# A nanobody on the helical face of an Hpt domain

## The helical face and the starting contacts

The binder covers a patch of neighbouring helices on the target, a surface that mixes greasy side chains with basic, acidic and small polar ones. The target is an Hpt domain-containing protein from Clostridium scindens, and the binder is a nanobody. Hpt domains pass phosphate groups along bacterial signalling pathways. Every structure and every change in binding described here was calculated, not measured in a laboratory.

Target sequence: MSVQEFYESIGVNYTDVLRRLGSEKFIEKYLKKMLDDGNYDILRQAVEKGDFPEAFRASHTLKGICLNLGLSTLSESSSMLTEELRDDPDGKKVRELFAKVEDDYKNITEGIRNILL

Starting nanobody sequence: QVQLQESGGGLVQAGGSLRLSCAASGISISDLALAWYRQTPGKQRERIAIILIGNFTDYVDSVKGRFTISRDDAKNTMYLQMNSLIPEDTAVYYCNLLKLTPRGTKDFWGRGTQVTVSS

In silico complex, binder last:
């Protein structure tokens, strides 16, 4: 799977991503770094423990990485979770929103692995 | 209303240093990729540095090792530290915020600040 095919599969115009980030080599490098990023696991564990301040920080960082790379599905779900976590979070709603983040994260990281292999 | 204000430009001798700042209002930079561009008369604006959320950076070869882009999301400001300046660095420097959306990109630009490097 090409980098372009990956972005098309998530409904994102690859030309816009390439214009902003400068080169396909740089995009691939940063996509690799997302696979190695620990914030998803920190988020998952923090939600499980009910540590919502830590969950907020991890969700906010994950959202930022997704926004930079144009990973629109995961940036949307992580944004919704980040906003629930920001102020007086409801634990049931947090778990519902995290389930969406988990699904999107699995989809996105599978797509990235298919580029890099 | 989004506004970007560059500062820190001016006249400097070759070998000198400048630090450019770009203060944003009307938008939070914490969710954005940030860049510095420069333009010399008669040429297209070129991107010379980019900083992503999470502080990953990239530079064009002509400034790599001499220029450092940074961000302070709490102050809603980004910076360009410019060291070992040469006359070829003379240009108008622009800060740029880029928002990637499913329907395309949305750019926000500063008004520019002049940097002049004399020999």
């Amino acid at each position: 799977m090409s980098v372009q095919e990956f972005y098309e599969s998530i409904g994102v115009n690859y030309t816009d991503v390439l214009r902003r980030l400068g080169s396909e080599k740089f995009i691939e490098k940063y996509l690799k770094k997302m696979l190695d990023d620990g914030n998803y696991d920190i988020l998952r564990q923090a939600v499980e423990k009910g540590d919502f301040p830590e969950a907020f920080r991890a969700s906010h960082t994950l959202k930022g990485i997704c926004l930079n790379l144009g990973l629109s599905t995961l940036s949307e779900s992580s944004s919704m979770l980040t906003e629930e976590l920001r102020d007086d979070p409801d634990g049931k709603k947090v778990r519902e929103l995290f389930a969406k983040v988990e699904d999107d994260y699995k989809n996105i990281t599978e797509g990235i692995r298919n580029i890099l292999l | 209303q989004v506004q970007l204000q560059e500062s820190g430009g001016g006249l400097v001798q070759a070998g000198g240093s400048l630090r450019l700042s770009c203060a944003a209002s009307g938008i939070s930079i914490s969710d954005l990729a940030l860049a510095w561009y420069r333009q010399t008369p008669g040429k297209q604006r070129e991107r010379i540095a980019i900083i992503l959320i999470g502080n990953f950076t990239d530079y064009v070869d002509s400034v790599k090792g001499r220029f450092t882009i940074s961000r302070d999301d709490a102050k809603n400001t980004m910076y360009l530290q410019m060291n070992s300046l040469i006359p070829e660095d003379t240009a108008v420097y622009y800060c740029n915020l880029l928002k990637l959306t499913p329907r395309g990109t949305k750019d926000f630009w500063g008004r520019g600040t002049q940097v002049t490097v004399s020999s």

Residues are numbered sequentially along each chain, not by an antibody scheme.

In the starting model, all three CDR loops touched the target. From CDR1, the binder's Asp31 formed a salt bridge with the target's Lys63, and the backbone of Ala33 hydrogen-bonded to Arg20. Framework Arg47 hydrogen-bonded to the backbone of Arg20 and packed against Leu21. In CDR2, Leu52 sat against Phe26, Tyr30 and Asn68, with Ile53, Phe56 and Asp58 close by. In CDR3, Leu98 and Leu100 lay against Arg20, Asn96 hydrogen-bonded to it, and Thr105 reached Asp16 and Arg19. This was the first working design.

## Around Arg20: CDR1, CDR3 and the middle of CDR2

The first variant carried aspartate in place of Ala33 and asparagine in place of Ile53. Its predicted affinity for the target was lower than the working design's, which stayed unchanged. Ile53 had packed against the target's Gly64 and Asn68, and its backbone had hydrogen-bonded to Tyr30 and Asn68. The model gave no trustworthy placement for either new residue. Replacing a greasy side chain with a polar one at position 53 may have cost packing, but the two edits cannot be separated.

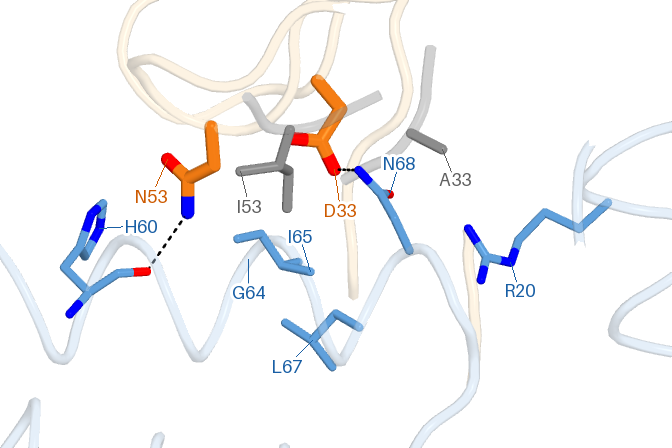
Aspartate in place of Ala33 and asparagine in place of Ile53, with the old side chains in gray, the new ones in orange and target residues including Arg20, Gly64 and Asn68 in blue. In every panel, a dashed line is a polar contact in that particular model; the text goes by what most predictions agree on, which may be fewer bonds.

The next variant had phenylalanine in place of Leu97 and threonine in place of Leu100. It was predicted to be roughly affinity-neutral, so neither edit was kept. Phe97 made no lasting contact, where Leu97 had only brushed Arg20. Thr100 packed against the target's Leu67 instead of Arg20. Nearby, the binder's Thr105 gained a hydrogen bond to Arg20 while Asn96 lost one, so gains and losses may have roughly cancelled.

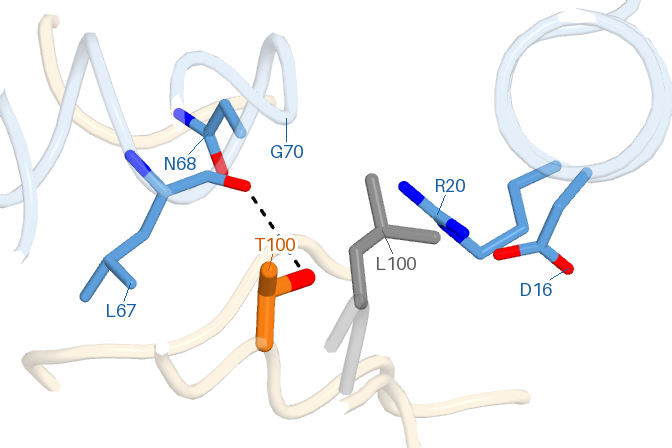
Threonine in place of Leu100, shown near the target's Arg20, Leu67 and Asn68.

Another variant combined tyrosine in place of Leu52, asparagine in place of Ile53 and tryptophan in place of Leu100. The predicted consequence for complex formation was a loss, and the working design stood. It had held Leu52 against Phe26, Tyr30 and Asn68, and Leu100 against Arg20. None of the three replacements could be placed reliably. The larger aromatic side chains may have fitted poorly, though the asparagine could equally have contributed.

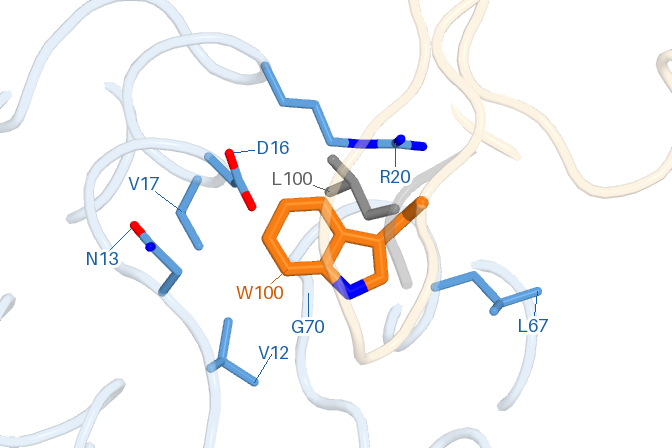
Tryptophan in place of Leu100, with the target's Asp16, Val17, Arg20 and Leu67 among the residues drawn.

A single edit followed: glycine in place of Leu98. This variant was predicted to engage the target about as strongly as the working design, which was retained. Leu98 had packed against Arg20, whereas Gly98 only grazed it. Elsewhere, Ile53 picked up packing on the target's Ile65, and Leu100 on Asp16 and Val17. Since this edit was tested alone, the inference is fairly direct: the bulk of Leu98 was not essential here.

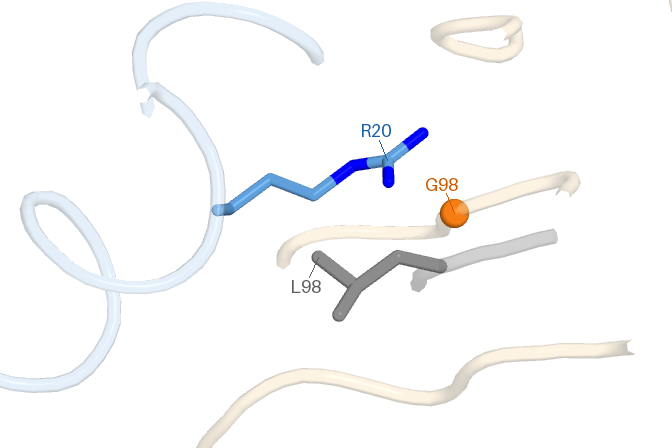
Glycine in place of Leu98, beside the target's Arg20.

The following variant put glutamine in place of Ser30 and asparagine in place of Thr105. Against the target, the predicted effect was close to none, and the edits were not carried forward. Position 30 had no lasting target contact before or after. Thr105 had packed on Asp16 and hydrogen-bonded to Arg19; Asn105 merely skimmed Arg20. Those lost contacts probably contributed little to the predicted binding.

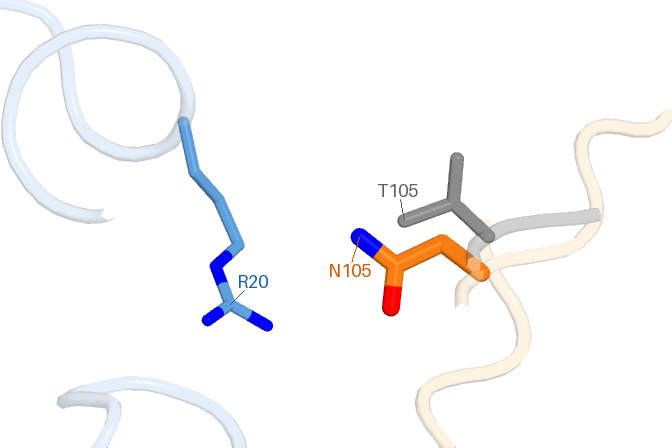
Asparagine in place of Thr105, with the old binder laid onto the new pose and the target's Arg20 drawn.

## CDR2 beside Phe26, Lys29 and Tyr30

Here the only edit was glutamate in place of Asp58. Predicted target affinity was higher than before, and this variant became the working design. Asp58 had packed only on the target's Phe26. Glu58 packed on Phe26 and Tyr30, formed a salt bridge with Lys29 and hydrogen-bonded to Tyr30. The likely reason is reach: glutamate carries the same negative charge on a longer side chain. The benefit came despite some losses, including the hydrogen bond from Asn96 to Arg20 and the packing of Leu52 on Phe26.

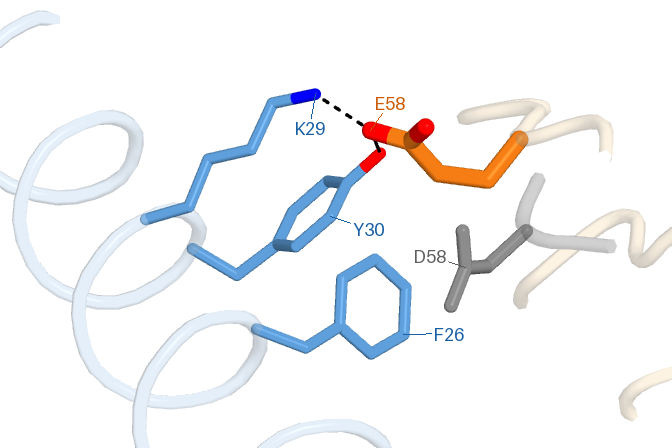
Glutamate in place of Asp58, with the target's Phe26, Lys29 and Tyr30.

Next came glutamine in place of Ala33 and leucine in place of Ile53. The pair was predicted to be affinity-enhancing, and both edits entered the working design. Ala33 had by then lost its steady target contact, and Gln33 only lightly touched Arg20 and Asn68. Leu53 kept the contacts of Ile53: packing on Gly64, Leu67 and Asn68, plus a backbone hydrogen bond to Asn68. The whole pose shifted, however, restoring the packing of Leu52 on Phe26 and bringing the binder's Pro102 against Ser75 and Glu76. Those added contacts may explain the gain, but neither edit can claim it.

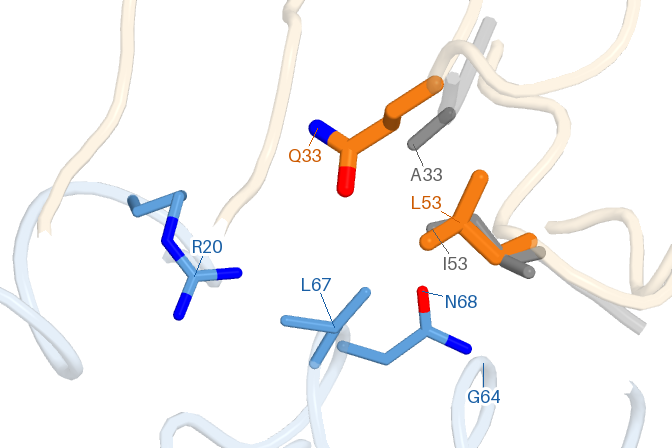
Glutamine in place of Ala33 and leucine in place of Ile53, near the target's Arg20, Gly64, Leu67 and Asn68.

A further variant had tyrosine in place of Asp31 and valine in place of Pro102. Its predicted consequence for complex formation was a loss, so the working design was kept. There, Asp31 hydrogen-bonded to the target's His60; Tyr31 packed on His60 and Thr61 instead. Pro102 had packed on Leu67, Ser75 and Glu76, but Val102 made only glancing contacts with that area. Leu53 also lost its packing on Leu67 and Asn68, and its backbone hydrogen bond moved from Asn68 to Tyr30. New packing by Phe56 on Phe26 and Lys29 apparently did not make up for this.

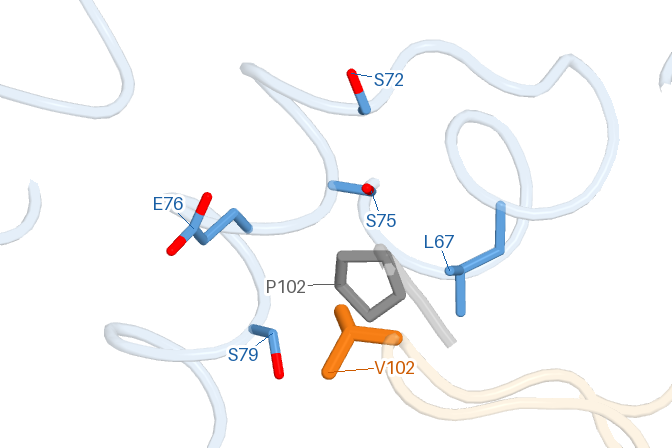
Valine in place of Pro102, with the target's Leu67, Ser72, Ser75, Glu76 and Ser79.

The variant after that paired glutamate in place of Leu52 with aspartate in place of Glu58. It was predicted to engage the target far less strongly than the working design, which remained in place. The model could not settle either residue convincingly, so the new contacts are unknown. What was at stake is clearer: Leu52 had packed on Phe26, Tyr30 and Asn68, and Glu58 had bridged to Lys29. Placing a charge in the greasy contact at position 52 is a plausible cause, with the shorter acid at 58 perhaps adding to it.

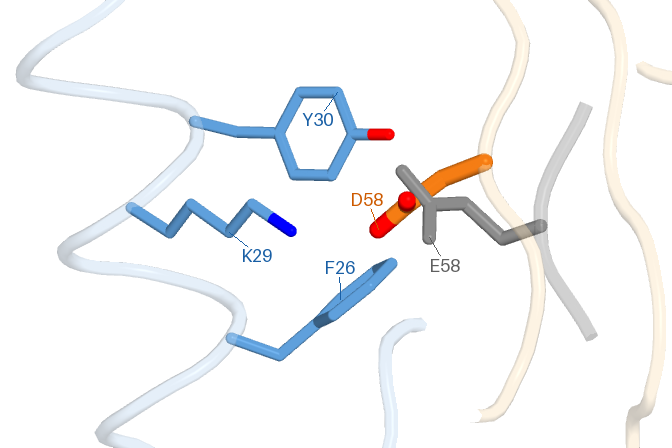
Aspartate in place of Glu58, with the target's Phe26, Lys29 and Tyr30.

Two neighbouring positions were then edited together: phenylalanine in place of Leu52 and tyrosine in place of Leu53. Against the target, this was predicted to be strongly unfavorable, and the leucines stayed. Neither aromatic residue had a dependable position in the model. The leucines had together covered Phe26, Tyr30, Gly64, Leu67 and Asn68. Larger rings may not fit in their place, although the pair does not show which one mattered more.

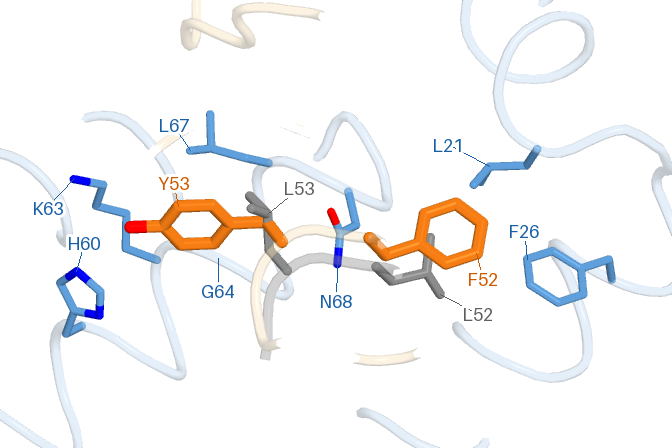
Phenylalanine in place of Leu52 and tyrosine in place of Leu53, with target residues including Phe26, Gly64, Leu67 and Asn68.

## The loop edges, from CDR1 to CDR3

This variant carried tyrosine in place of Ser30 and isoleucine in place of Thr57. Predicted target affinity was higher, and both edits joined the working design. The contacts do not really explain why. Position 30 had no steady contact before or after, and Thr57 merely lost a slight touch on the target's Tyr30. The one recorded gain was indirect: the binder's Phe56 now packed on Ile65.

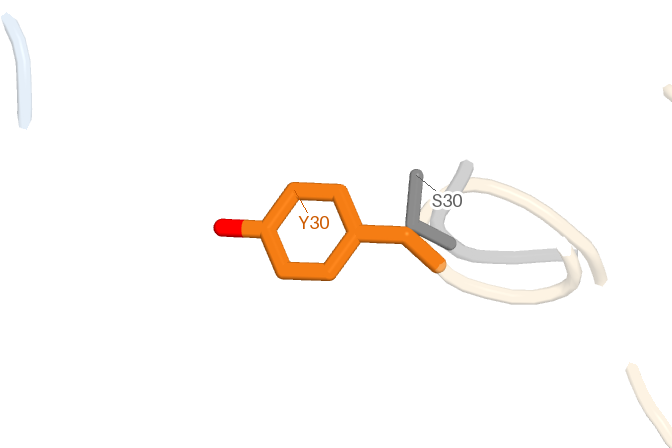
Tyrosine in place of Ser30, with no target residue close enough to be drawn.

Tyrosine in place of Phe56 was tested with glycine in place of Thr101. The pair was predicted to be affinity-reducing, and the working design was left as it was. Tyr56 packed on the target's Tyr30 and Ile65, just as Phe56 had, and position 101 still only brushed Leu67. The one listed loss was the packing of Pro102 on Ser75. That is a thin explanation, so the cause stays open.

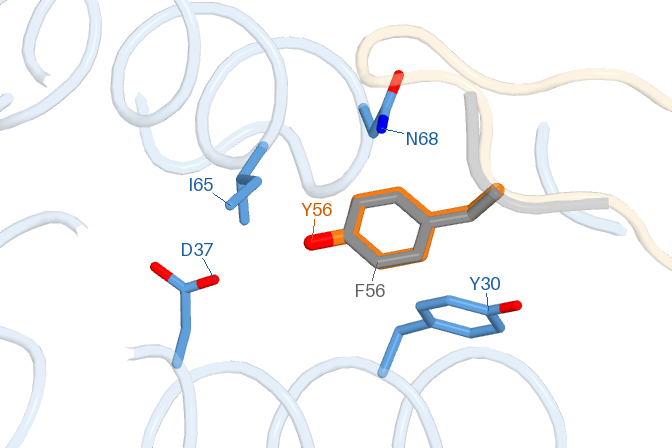
Tyrosine in place of Phe56, with the target's Tyr30, Asp37, Ile65 and Asn68.

The next variant placed serine in place of Asp31 and tyrosine in place of Leu100. The predicted consequence for complex formation was a large loss, and neither edit was kept. Asp31 had hydrogen-bonded to His60, and Leu100 had packed on Arg20 and Leu67. The model offered no reliable position for the replacements. Losing the negative charge at position 31 may have hurt, but the bulkier residue at 100 is an equally open possibility.

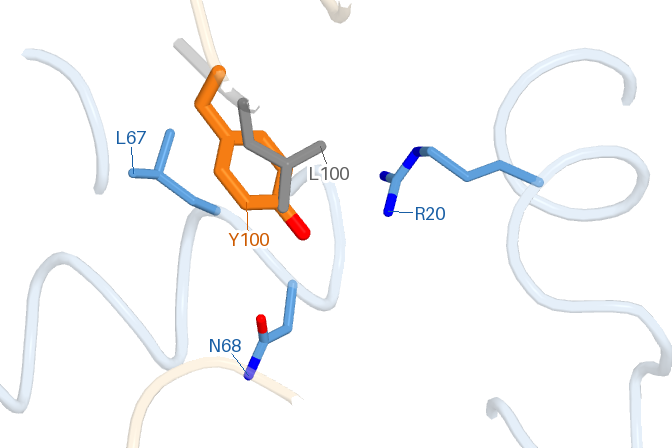
Tyrosine in place of Leu100, with the variant laid onto the earlier design's pose and the target's Arg20, Leu67 and Asn68 drawn.

## CDR3 beside Glu76, and its neighbouring loops

In this variant, tyrosine stood in place of Arg103 and glutamate in place of Asp107. It was predicted to engage the target more strongly than the working design, and it took over that role. Arg103 had formed a salt bridge with the target's Glu76. Tyr103 exchanged that for a hydrogen bond and packing on the same residue. The aromatic ring's added packing may have outweighed the lost charge pairing. Position 107 had no lasting contact either way, though its edit was never tested separately.

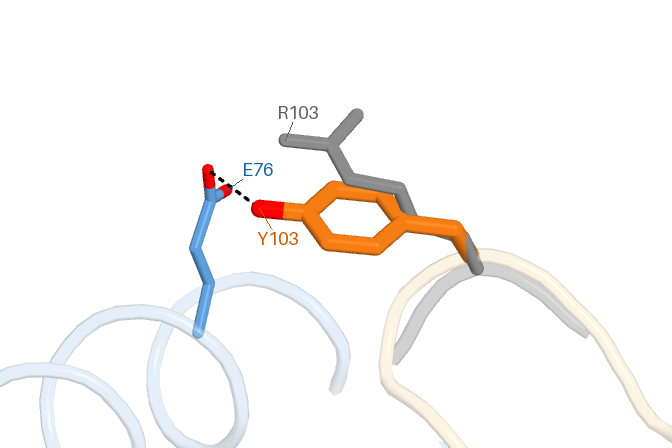
Tyrosine in place of Arg103, beside the target's Glu76.

Three edits followed together: asparagine in place of Leu32, valine in place of Leu98 and serine in place of Gly104. Against the target, the combination was predicted to be favorable, and all three were carried forward. Positions 32 and 104 made no steady contact before or after, and Val98 only skimmed Arg20, where Leu98 had packed. The gains lay in unedited residues: Gln33 now hydrogen-bonded to and packed on Arg20, and the backbone of Pro102 hydrogen-bonded to Ser72. These may account for the improvement, but no single edit can be credited.

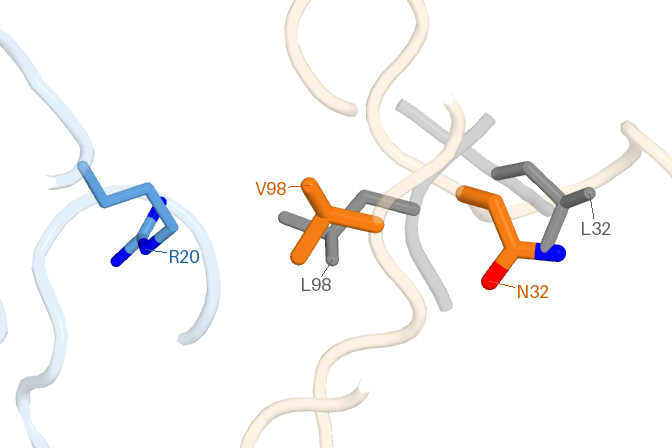
Asparagine in place of Leu32 and valine in place of Leu98, near the target's Arg20.

The last variant used threonine in place of both Asp31 and Leu52. Predicted target affinity was lower than the working design's, so the edits were dropped. Thr31 exchanged the hydrogen bond to His60 for packing on Gly64 and a backbone hydrogen bond to Asn68. Thr52 hydrogen-bonded to the target's Tyr30 but lost the packing on Phe26. The binder's Tyr30 gained contacts with His60 and Thr61, yet Leu53 lost its hold on Leu67 and Asn68. Threonine's smaller, more polar side chain is probably a poorer partner for Phe26 than leucine.

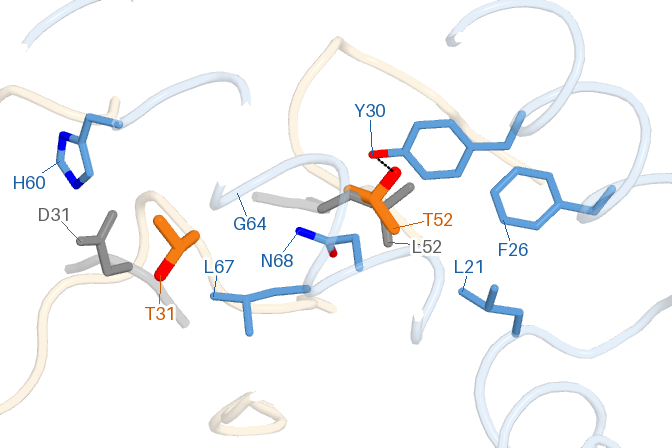
Threonine in place of Asp31 and Leu52, with target residues including Phe26, Tyr30, His60, Gly64 and Asn68.

The best design overall was therefore the one that included the edits at positions 32, 98 and 104. It was predicted to bind far better than the starting nanobody, with a confidently modelled interface.

Final nanobody sequence: QVQLQESGGGLVQAGGSLRLSCAASGISIYDNQLAWYRQTPGKQRERIAIILLGNFIEYVDSVKGRFTISRDDAKNTMYLQMNSLIPEDTAVYYCNLVKLTPYSTKEFWGRGTQVTVSS

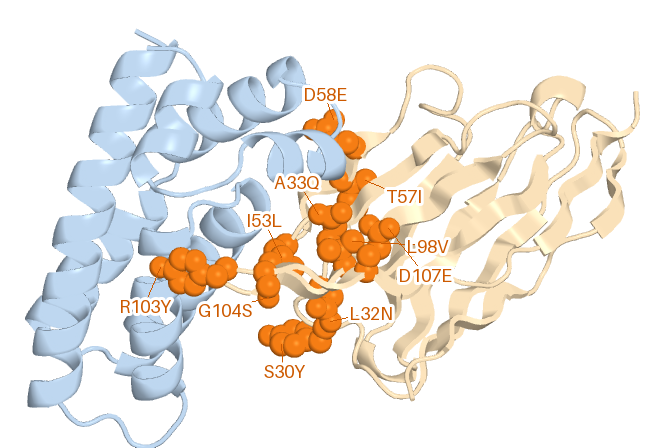
The whole final complex, with the target in pale blue, the binder in pale orange and the side chains that differ from the start as orange spheres.

## What this surface wants from a binder

The predictions favor a greasy centre in CDR2. Leucine at 52 covers Phe26, Tyr30 and Asn68; tyrosine, glutamate, phenylalanine and threonine there all appeared in weaker variants, though always with other edits. Position 53 seems to want an aliphatic residue, with leucine in the best design and asparagine or tyrosine only in weaker ones. Phenylalanine at 56 is worth keeping, on less certain evidence.

The clearest lesson is at position 58, where glutamate, tested alone, improved predicted binding by reaching Lys29 and Tyr30. In CDR1, the predictions favor aspartate at 31, near His60, and a polar glutamine at 33, near Arg20. Both rest on combined edits.

In CDR3, leucine at 100 suits Arg20 and Leu67: threonine was tolerated, while tryptophan and tyrosine came only with losses. Proline at 102 and tyrosine at 103 serve the Ser72 to Glu76 stretch. Position 98 is forgiving, since even glycine alone changed little. The main things to avoid are a charge or a large ring at 52, polar or bulky replacements at 53, and oversized aromatics at 100.